Our target is a DUF4160 domain-containing protein from Bacillota, possibly just one domain of it, and our binder is a nanobody. Every structure and every effect on binding here comes from computation, with nothing measured.

The target sequence: MPELCRFYNIVIKMIYSDNGQHNKPHFHVYYAEFEASVGVDGELLAGSLPVKQLKLVQAWAAIHEEELYKAWNMAVKNVPFGKIEPLR

The starting design: EVQLVESGGGLVQPGGSLRLSCAASGFTLREFGMSWVRQAPGKGLEWVSYISAIDGYTNYADSVKGRFTISRDNSKNTLYLQMNSLRAEDTASYYCARGPYEYGNFGVWGQGTLVTVSS

Modelled complex:
């Protein structure tokens, strides 16, 4: 699962293949022992994150919404996608 | 207080089976990725298996693939490792841990349970 970006020890990845498991564009988030699936719209879909890290991820997703939709569309077609700028 | 307690280890003959349990307290097991790791006598830690909190995806080390099965019972807040076709090289202390192996970020560990595979 390729990495989209990382910031403040948060790692964000996106699934390559279109397996149809989730109904909406989303990405995976890893922080310490926590892991979660988060929608491009910021919804926590599965797993867990500490409140601070979830807020940081949601802010980042809001800033990069168009890039995330593009990455999702490429990932579901199994086409390589570029990295996204980290939250500063 | 967050705790993990392993049980179910013991002495077993080659080709035998054991089921390890890992009782979790102080947190909801299904909200975290969970791993089994083992340490053979005099050796370093070896990752064994993982189950994802995101989608329930499971993964195994090549050395145990096809013989071991990770699972969990969310109603009992317990993680399991079913070990079949045991071999002498499976002799180790087995630990459950909270977190995915990929990032080396196990925040909580159990005390371990010893499995000895011997004739």
């Amino acid at each position: 699962m390729p990495e989209l970006c990382r910031f403040y020890n948060i790692v964000i990845k996106m699934i390559y293949s279109d397996n149809g498991q989730h109904n909406k564009p989303h990405f995976h988030v890893y922080y310490a022992e926590f892991e979660a699936s988060v929608g491009v719209d910021g919804e926590l879909l599965a797993g867990s994150l500490p409140v601070k890290q979830l807020k940081l991820v949601q802010a980042w997703a809001a800033i990069h919404e168009e890039e995330l939709y593009k990455a999702w569309n490429m990932a579901v077609k199994n086409v390589p996608f570029g990295k996204i700028e980290p939250l500063r | 207080e967050v705790q993990l307690v392993e049980s179910g280890g013991g002495l077993v003959q080659p080709g035998g089976s054991l089921r390890l349990s890992c009782a979790a307290s102080g947190f909801t097991l299904r909200e975290f990725g969970m791993s089994w790791v083992r340490q053979a006598p005099g050796k370093g830690l070896e990752w064994v298996s993982y189950i994802s909190a995101i989608d329930g995806y499971t993964n195994y080390a090549d050395s145990v693939k096809g013989r071991f099965t990770i699972s969990r019972d969310n109603s009992k807040n317990t993680l399991y490792l079913q070990m079949n076709s045991l071999r002498a090289e499976d002799t180790a202390s087995y630990y459950c841990a909270r977190g995915p192996y990929e990032y080396g970020n196990f925040g909580v560990w159990g005390q371990g349970t010893l499995v000895t595979v011997s004739s």

Residues are numbered sequentially along each chain, without an antibody numbering scheme.

The nanobody sits against the target's strands and neighbouring loops. In CDR1, E31 hydrogen-bonds to target S48, and F32 rests on target F34. In CDR2, Y50, S52 and the backbone of A53 hydrogen-bond to target E35, while I54 lies across target H28, E35, A36 and S37. In CDR3, R98 and P100 meet target E33, Y103 reaches target K13 and Y30, and N105 leans on target A32.

Each candidate mutates the best design so far and is compared with it.

## Candidate 1: R98L

We begin in CDR3 with R98L, which is predicted to bind worse. Arginine forms a salt bridge with target E33. With leucine, the complex cannot be modelled reliably, plausibly because that acid loses its positive partner.

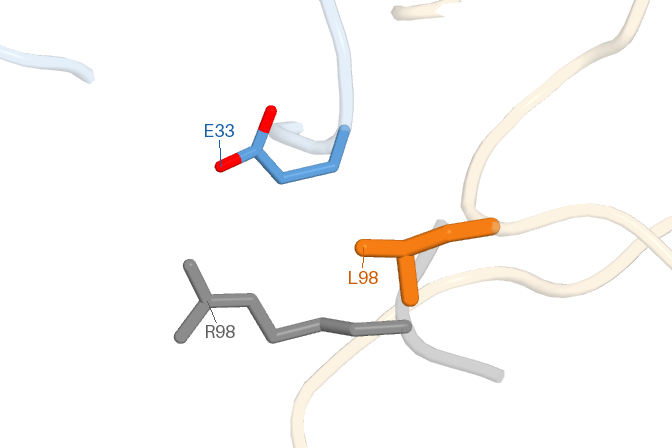
R98L beside target E33, with the old side chain gray, the new one orange and target residues blue. Dashes in these pictures mark polar contacts in a single prediction; some don't hold up in repeat predictions, and the text doesn't count them.

## Candidate 2: G107R

G107R, also in CDR3, scores below the starting design. Glycine only grazes target E33. An arginine might seem a natural partner for that acid, but the binder's placement becomes uncertain, perhaps for lack of room.

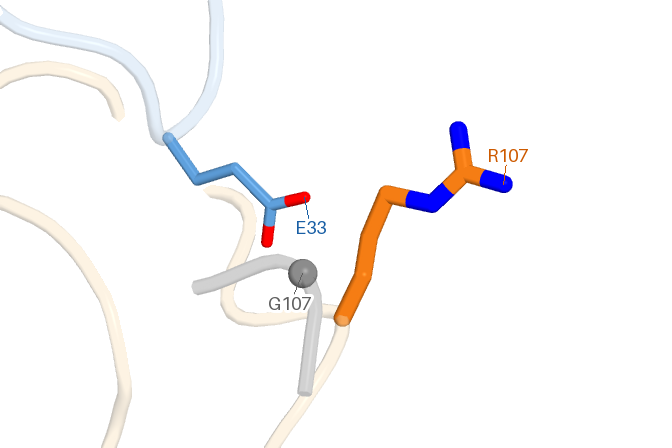
G107R near target E33.

## Candidate 3: F32Q

In CDR1, F32Q is expected to reduce affinity. The binder's phenylalanine lies against target F34, and with glutamine no dependable binding mode emerges. A flexible, polar side chain is probably a poor substitute for ring against ring.

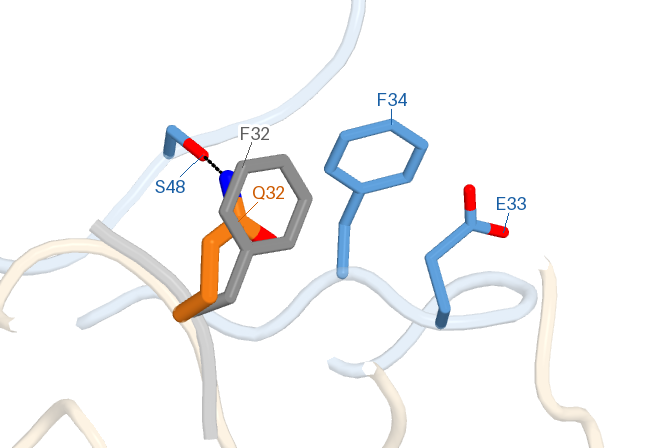
F32Q with target E33, F34 and S48.

## Candidate 4: P100N

The CDR3 mutation P100N is predicted to bind better. Proline presses against target E33, whereas asparagine lightly brushes target Y30 and E35. Binder E31 also gains a hydrogen bond between its backbone and that of target S48. Removing the proline frees a backbone NH and may let the loop settle more comfortably. We carry N100 forward.

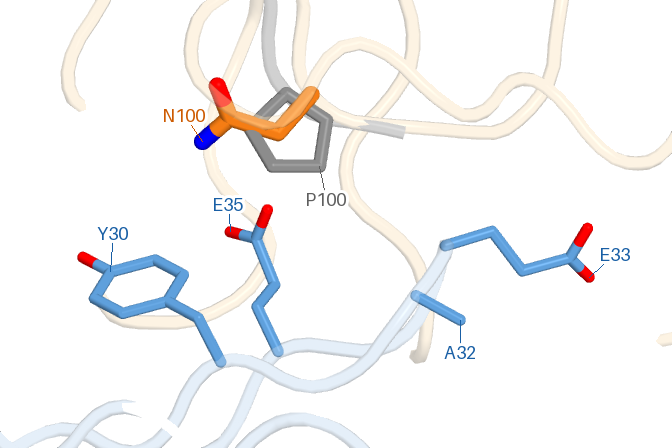
P100N among target Y30, A32, E33 and E35.

## Candidate 5: Y50P and Y103F

Together, Y50P in CDR2 and Y103F in CDR3 score above the best design so far. Position 50 gives up its hydrogen bond to target E35 and has no lasting target contact as proline. F103, lacking the hydroxyl, loses the hydrogen bond to target K13, but still lies against K13 and Y30 and now reaches V11, a hydrophobic neighbour suited to a plain ring.

Elsewhere, binder D55 meets target Q21, and N100 settles on target Y30 and hydrogen-bonds to the backbone of A32. Binder G107 loses a backbone hydrogen bond to target E33. We cannot divide the credit between the mutations, and both stay.

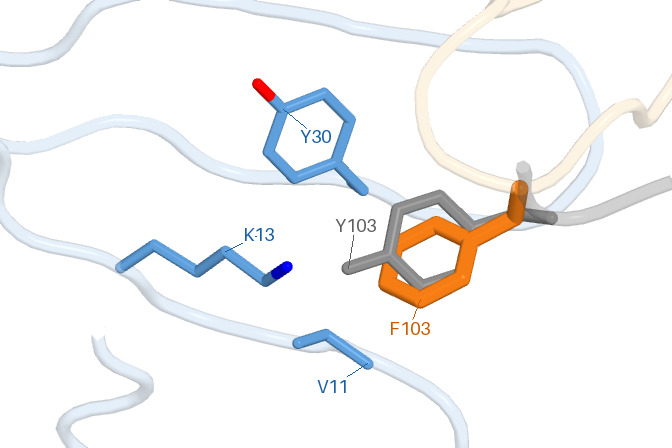
Y103F against target V11, K13 and Y30.

## Candidate 6: G33W and G107I

Combining G33W in CDR1 with G107I in CDR3 is expected to reduce affinity sharply. These glycines skim target E35 and E33, respectively, and the variant has no well-defined placement. Crowding is a reasonable guess, though either mutation could be responsible.

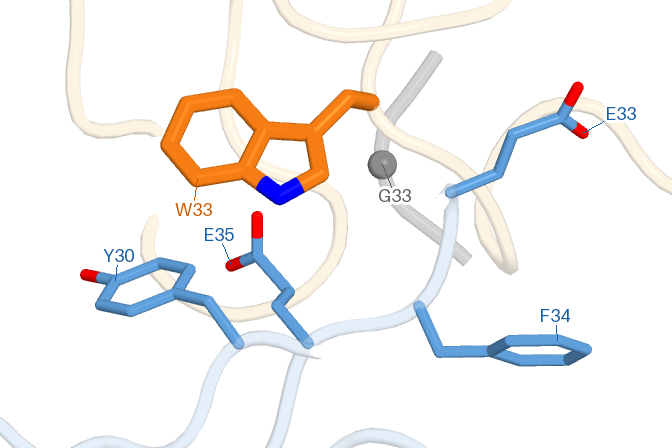
G33W with target Y30, E33, F34 and E35.

## Candidate 7: I54L and N100P

Next come I54L in CDR2 and the reversion N100P, a pair that scores far below the best design so far. I54 covers target H28, Y30, E35 and A36. N100 by now hydrogen-bonds to the target backbone at A32, E33 and F34. The variant cannot be positioned with confidence. Proline has neither a side-chain amide nor a backbone NH to sustain that network, but leucine's different branching may also matter.

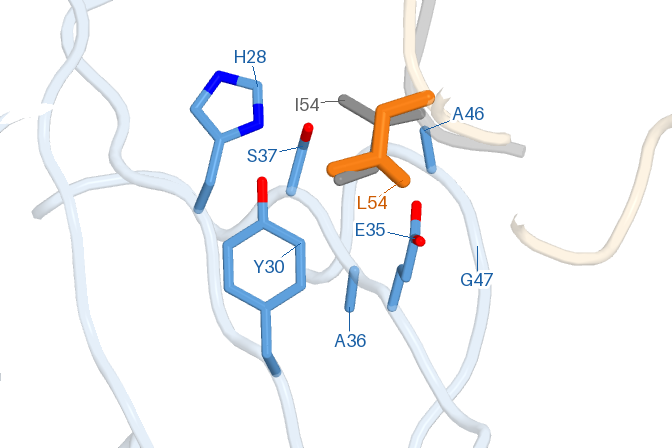
I54L with target H28, Y30, E35, A36 and nearby residues.

## Candidate 8: F32K and I54K

With F32K in CDR1 and I54K in CDR2, the nanobody is predicted to bind far worse, and no trustworthy complex emerges. Both hydrophobic contacts, on target F34 and on the patch around target H28, are handed to charged side chains. Burying those charges is probably costly, although we cannot separate their effects.

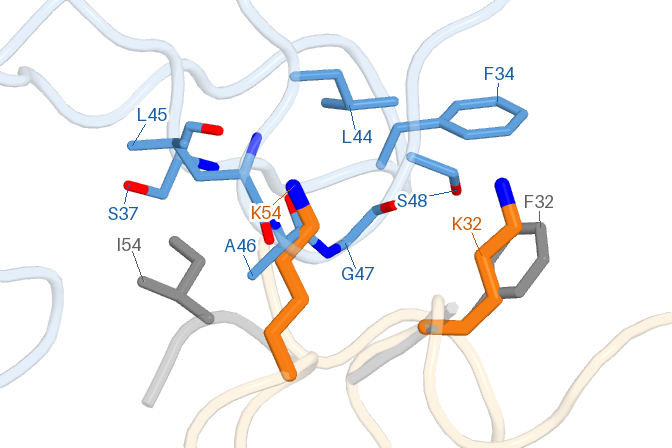
I54K and F32K laid onto the earlier pose, near target F34, S37 and L44 through S48.

## Candidate 9: G99R

Back in CDR3, G99R scores far below the best design so far. G99 sits between binder R98 and N100, just touching target E33 and E35. Despite those nearby acids, arginine leaves the binding mode unresolved, suggesting that fit outweighs charge here.

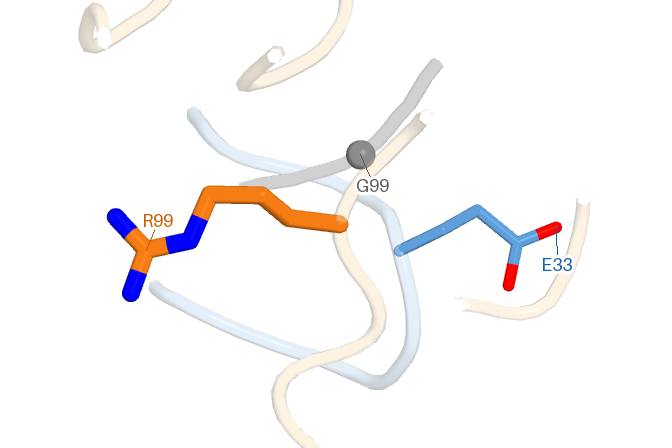
G99R beside target E33.

## Candidate 10: G99A

The smaller mutation G99A is also expected to reduce affinity greatly. Adding just a methyl group near target E33 and E35 makes the placement unreliable. There may be no room, or the loop may need a backbone shape that glycine adopts most easily.

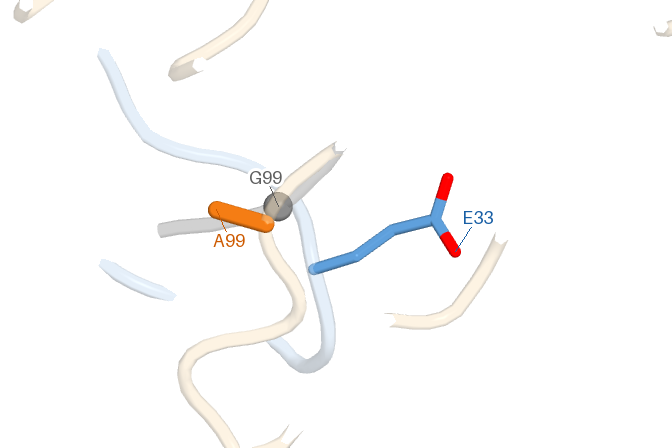
G99A laid onto the earlier pose, beside target E33.

## Candidate 11: G99P

G99P is predicted to bind far worse. Glycine's light touch on target E33 and E35 again gives way to an uncertain complex. Proline adds bulk and restricts the backbone, so either explanation still holds.

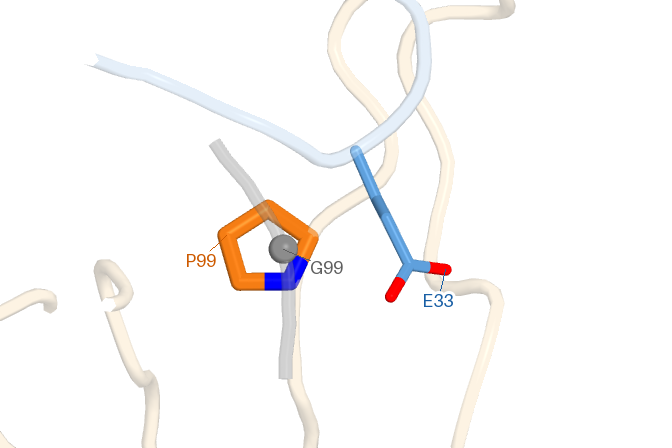
G99P laid onto the earlier pose, next to target E33.

## Candidate 12: D55H

In CDR2, D55H brings a large drop in predicted affinity. Aspartate rests against Q21 in a target loop, and with histidine no clear arrangement is found. The larger ring or the lost negative charge could be responsible.

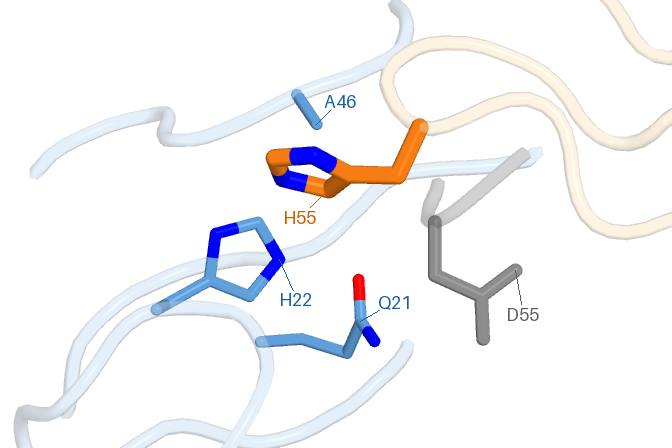
D55H laid onto the earlier pose, near target Q21, H22 and A46.

## Candidate 13: A53L

Nearby in CDR2, A53L scores far below the best design so far. Alanine nestles against target E35 and hydrogen-bonds to it through the backbone. The leucine variant has no reliable placement, probably because its bulk prevents so close an approach.

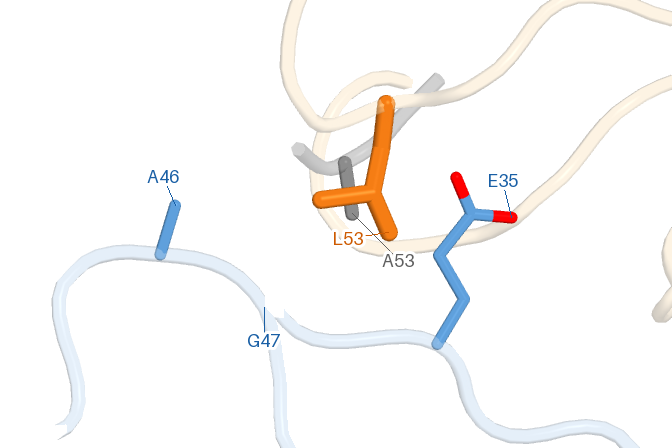
A53L with target E35, A46 and G47.

## Candidate 14: R98Q

Returning to CDR3, R98Q is expected to reduce affinity considerably. Glutamine still contacts target E33 but cannot form the salt bridge. Binder N100 loses its contact with target Y30 and its hydrogen bonds to the backbone of A32 and E33. New contacts, binder F32 with target E33 and F103 with target M1, do not compensate. As with leucine, the missing charge seems to be the problem.

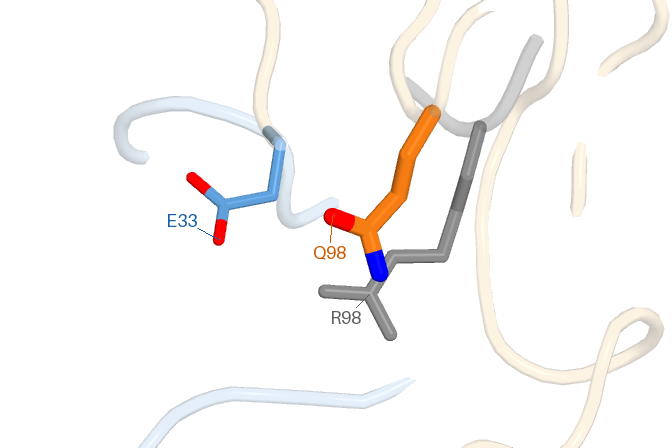
R98Q beside target E33.

## Candidate 15: Y57S

Y57S, in CDR2, is predicted to bind better. Neither tyrosine nor serine holds a consistent contact with the target, though binder G107 regains its backbone hydrogen bond to target E33. The effect is presumably indirect, and the contacts do not explain how it arises. We keep S57.

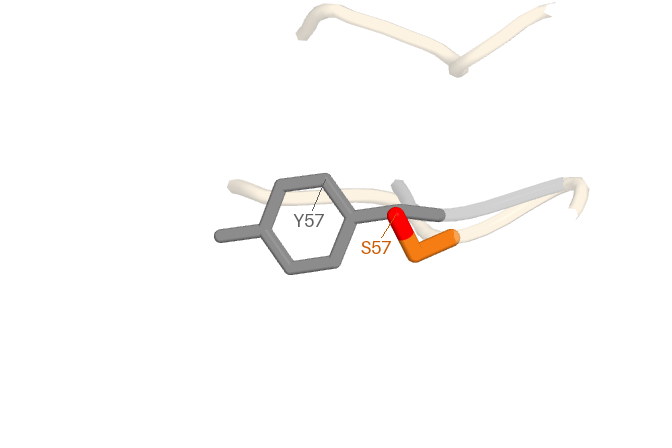
Y57S, with no target residue close enough to be drawn.

## Candidate 16: D55S

In the same loop, D55S scores below the best design so far. The firm contact with target Q21 fades to a glancing one. Since both a larger and a smaller replacement fall short, aspartate's particular length or charge may be what suits this spot.

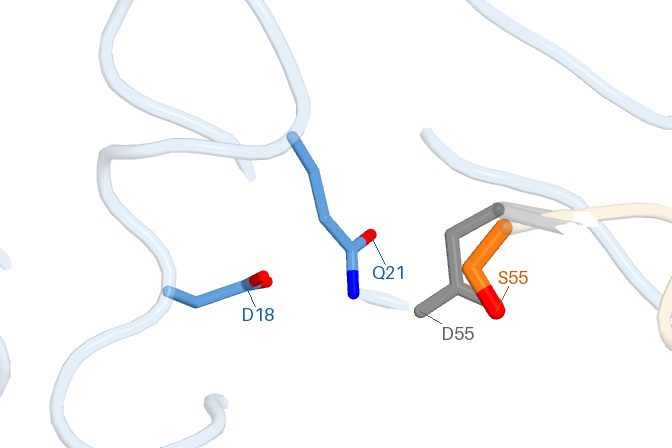
D55S near target D18 and Q21.

## Candidate 17: G99A

G99A, now in the design carrying S57, is again predicted to bind far worse. Glycine still skims target E33 and E35, and alanine still leaves the placement in doubt. The changed background does not appear to relax the need for glycine.

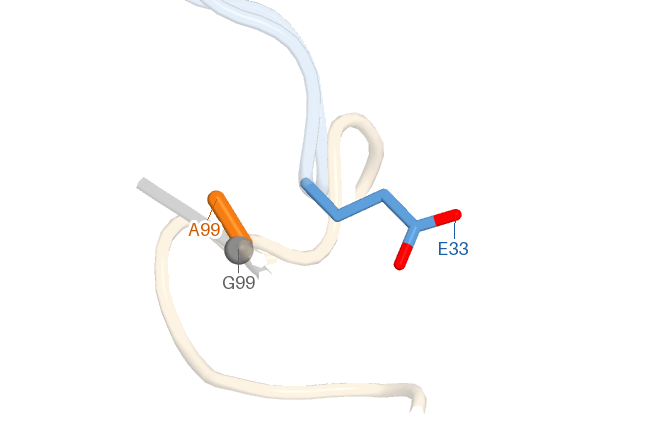
G99A laid onto the earlier pose, near target E33.

## Candidate 18: I54Q

For I54Q in CDR2, the expected reduction in affinity is large. Glutamine keeps contact with target H28, E35 and A36, and adds hydrogen bonds to H28, Y30 and the backbone of V29 and A36. But isoleucine's packing against Y30 is gone, and binder F103 loses its packing against target K13. New hydrogen bonds must repay the cost of shedding water, and here hydrophobic fit appears to be worth more.

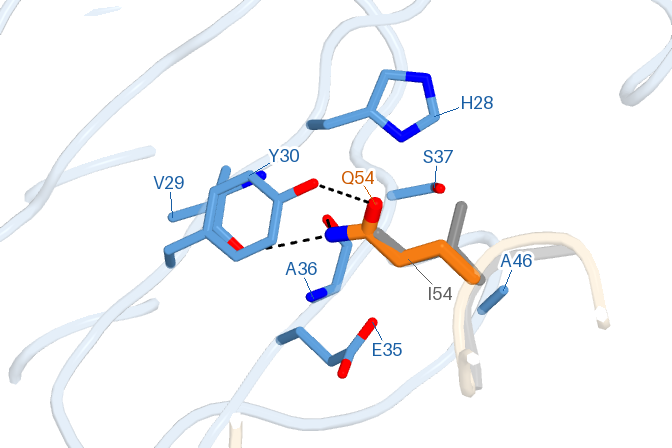
I54Q among target H28, V29, Y30, E35 and A36.

## What this target wants

The best design overall is candidate 15, carrying Y50P, Y57S, P100N and Y103F. It scores far above the start, with a moderately confident predicted interface.

Its sequence: EVQLVESGGGLVQPGGSLRLSCAASGFTLREFGMSWVRQAPGKGLEWVSPISAIDGSTNYADSVKGRFTISRDNSKNTLYLQMNSLRAEDTASYYCARGNYEFGNFGVWGQGTLVTVSS

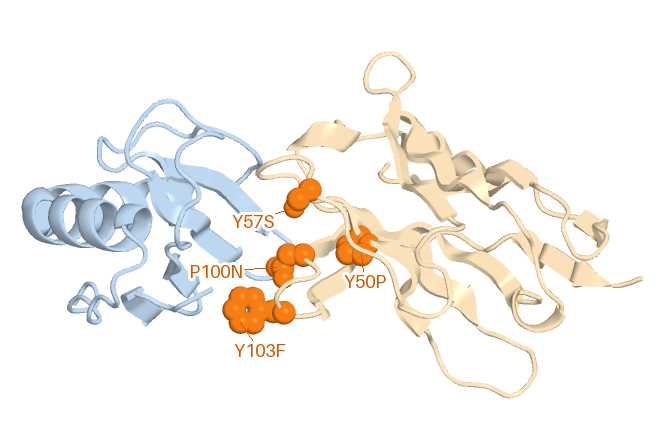
The final complex, with the target pale blue, the binder pale orange and side chains that differ from the start as orange spheres.

The predictions favor a binder organized around target E33, F34 and E35. CDR3 needs positive R98 for E33, glycine at 99, and N100 to hydrogen-bond to the target backbone. Small, polar S52 and compact A53 bond to E35. Around these, aromatic F32 covers target F34, hydrophobic I54 covers the H28 and Y30 patch, and D55 meets target Q21. Binder F103 lies on target V11, K13 and Y30, while E102 forms a salt bridge with K13, although neither was tested alone.

They disfavor neutralizing position 98, replacing D55, putting polar side chains at 32 or 54, and adding bulk at 53, 99 or 107. Nearby opposite charges and extra hydrogen bonds are no guarantee of better predicted binding, and here a close fit seems to come first.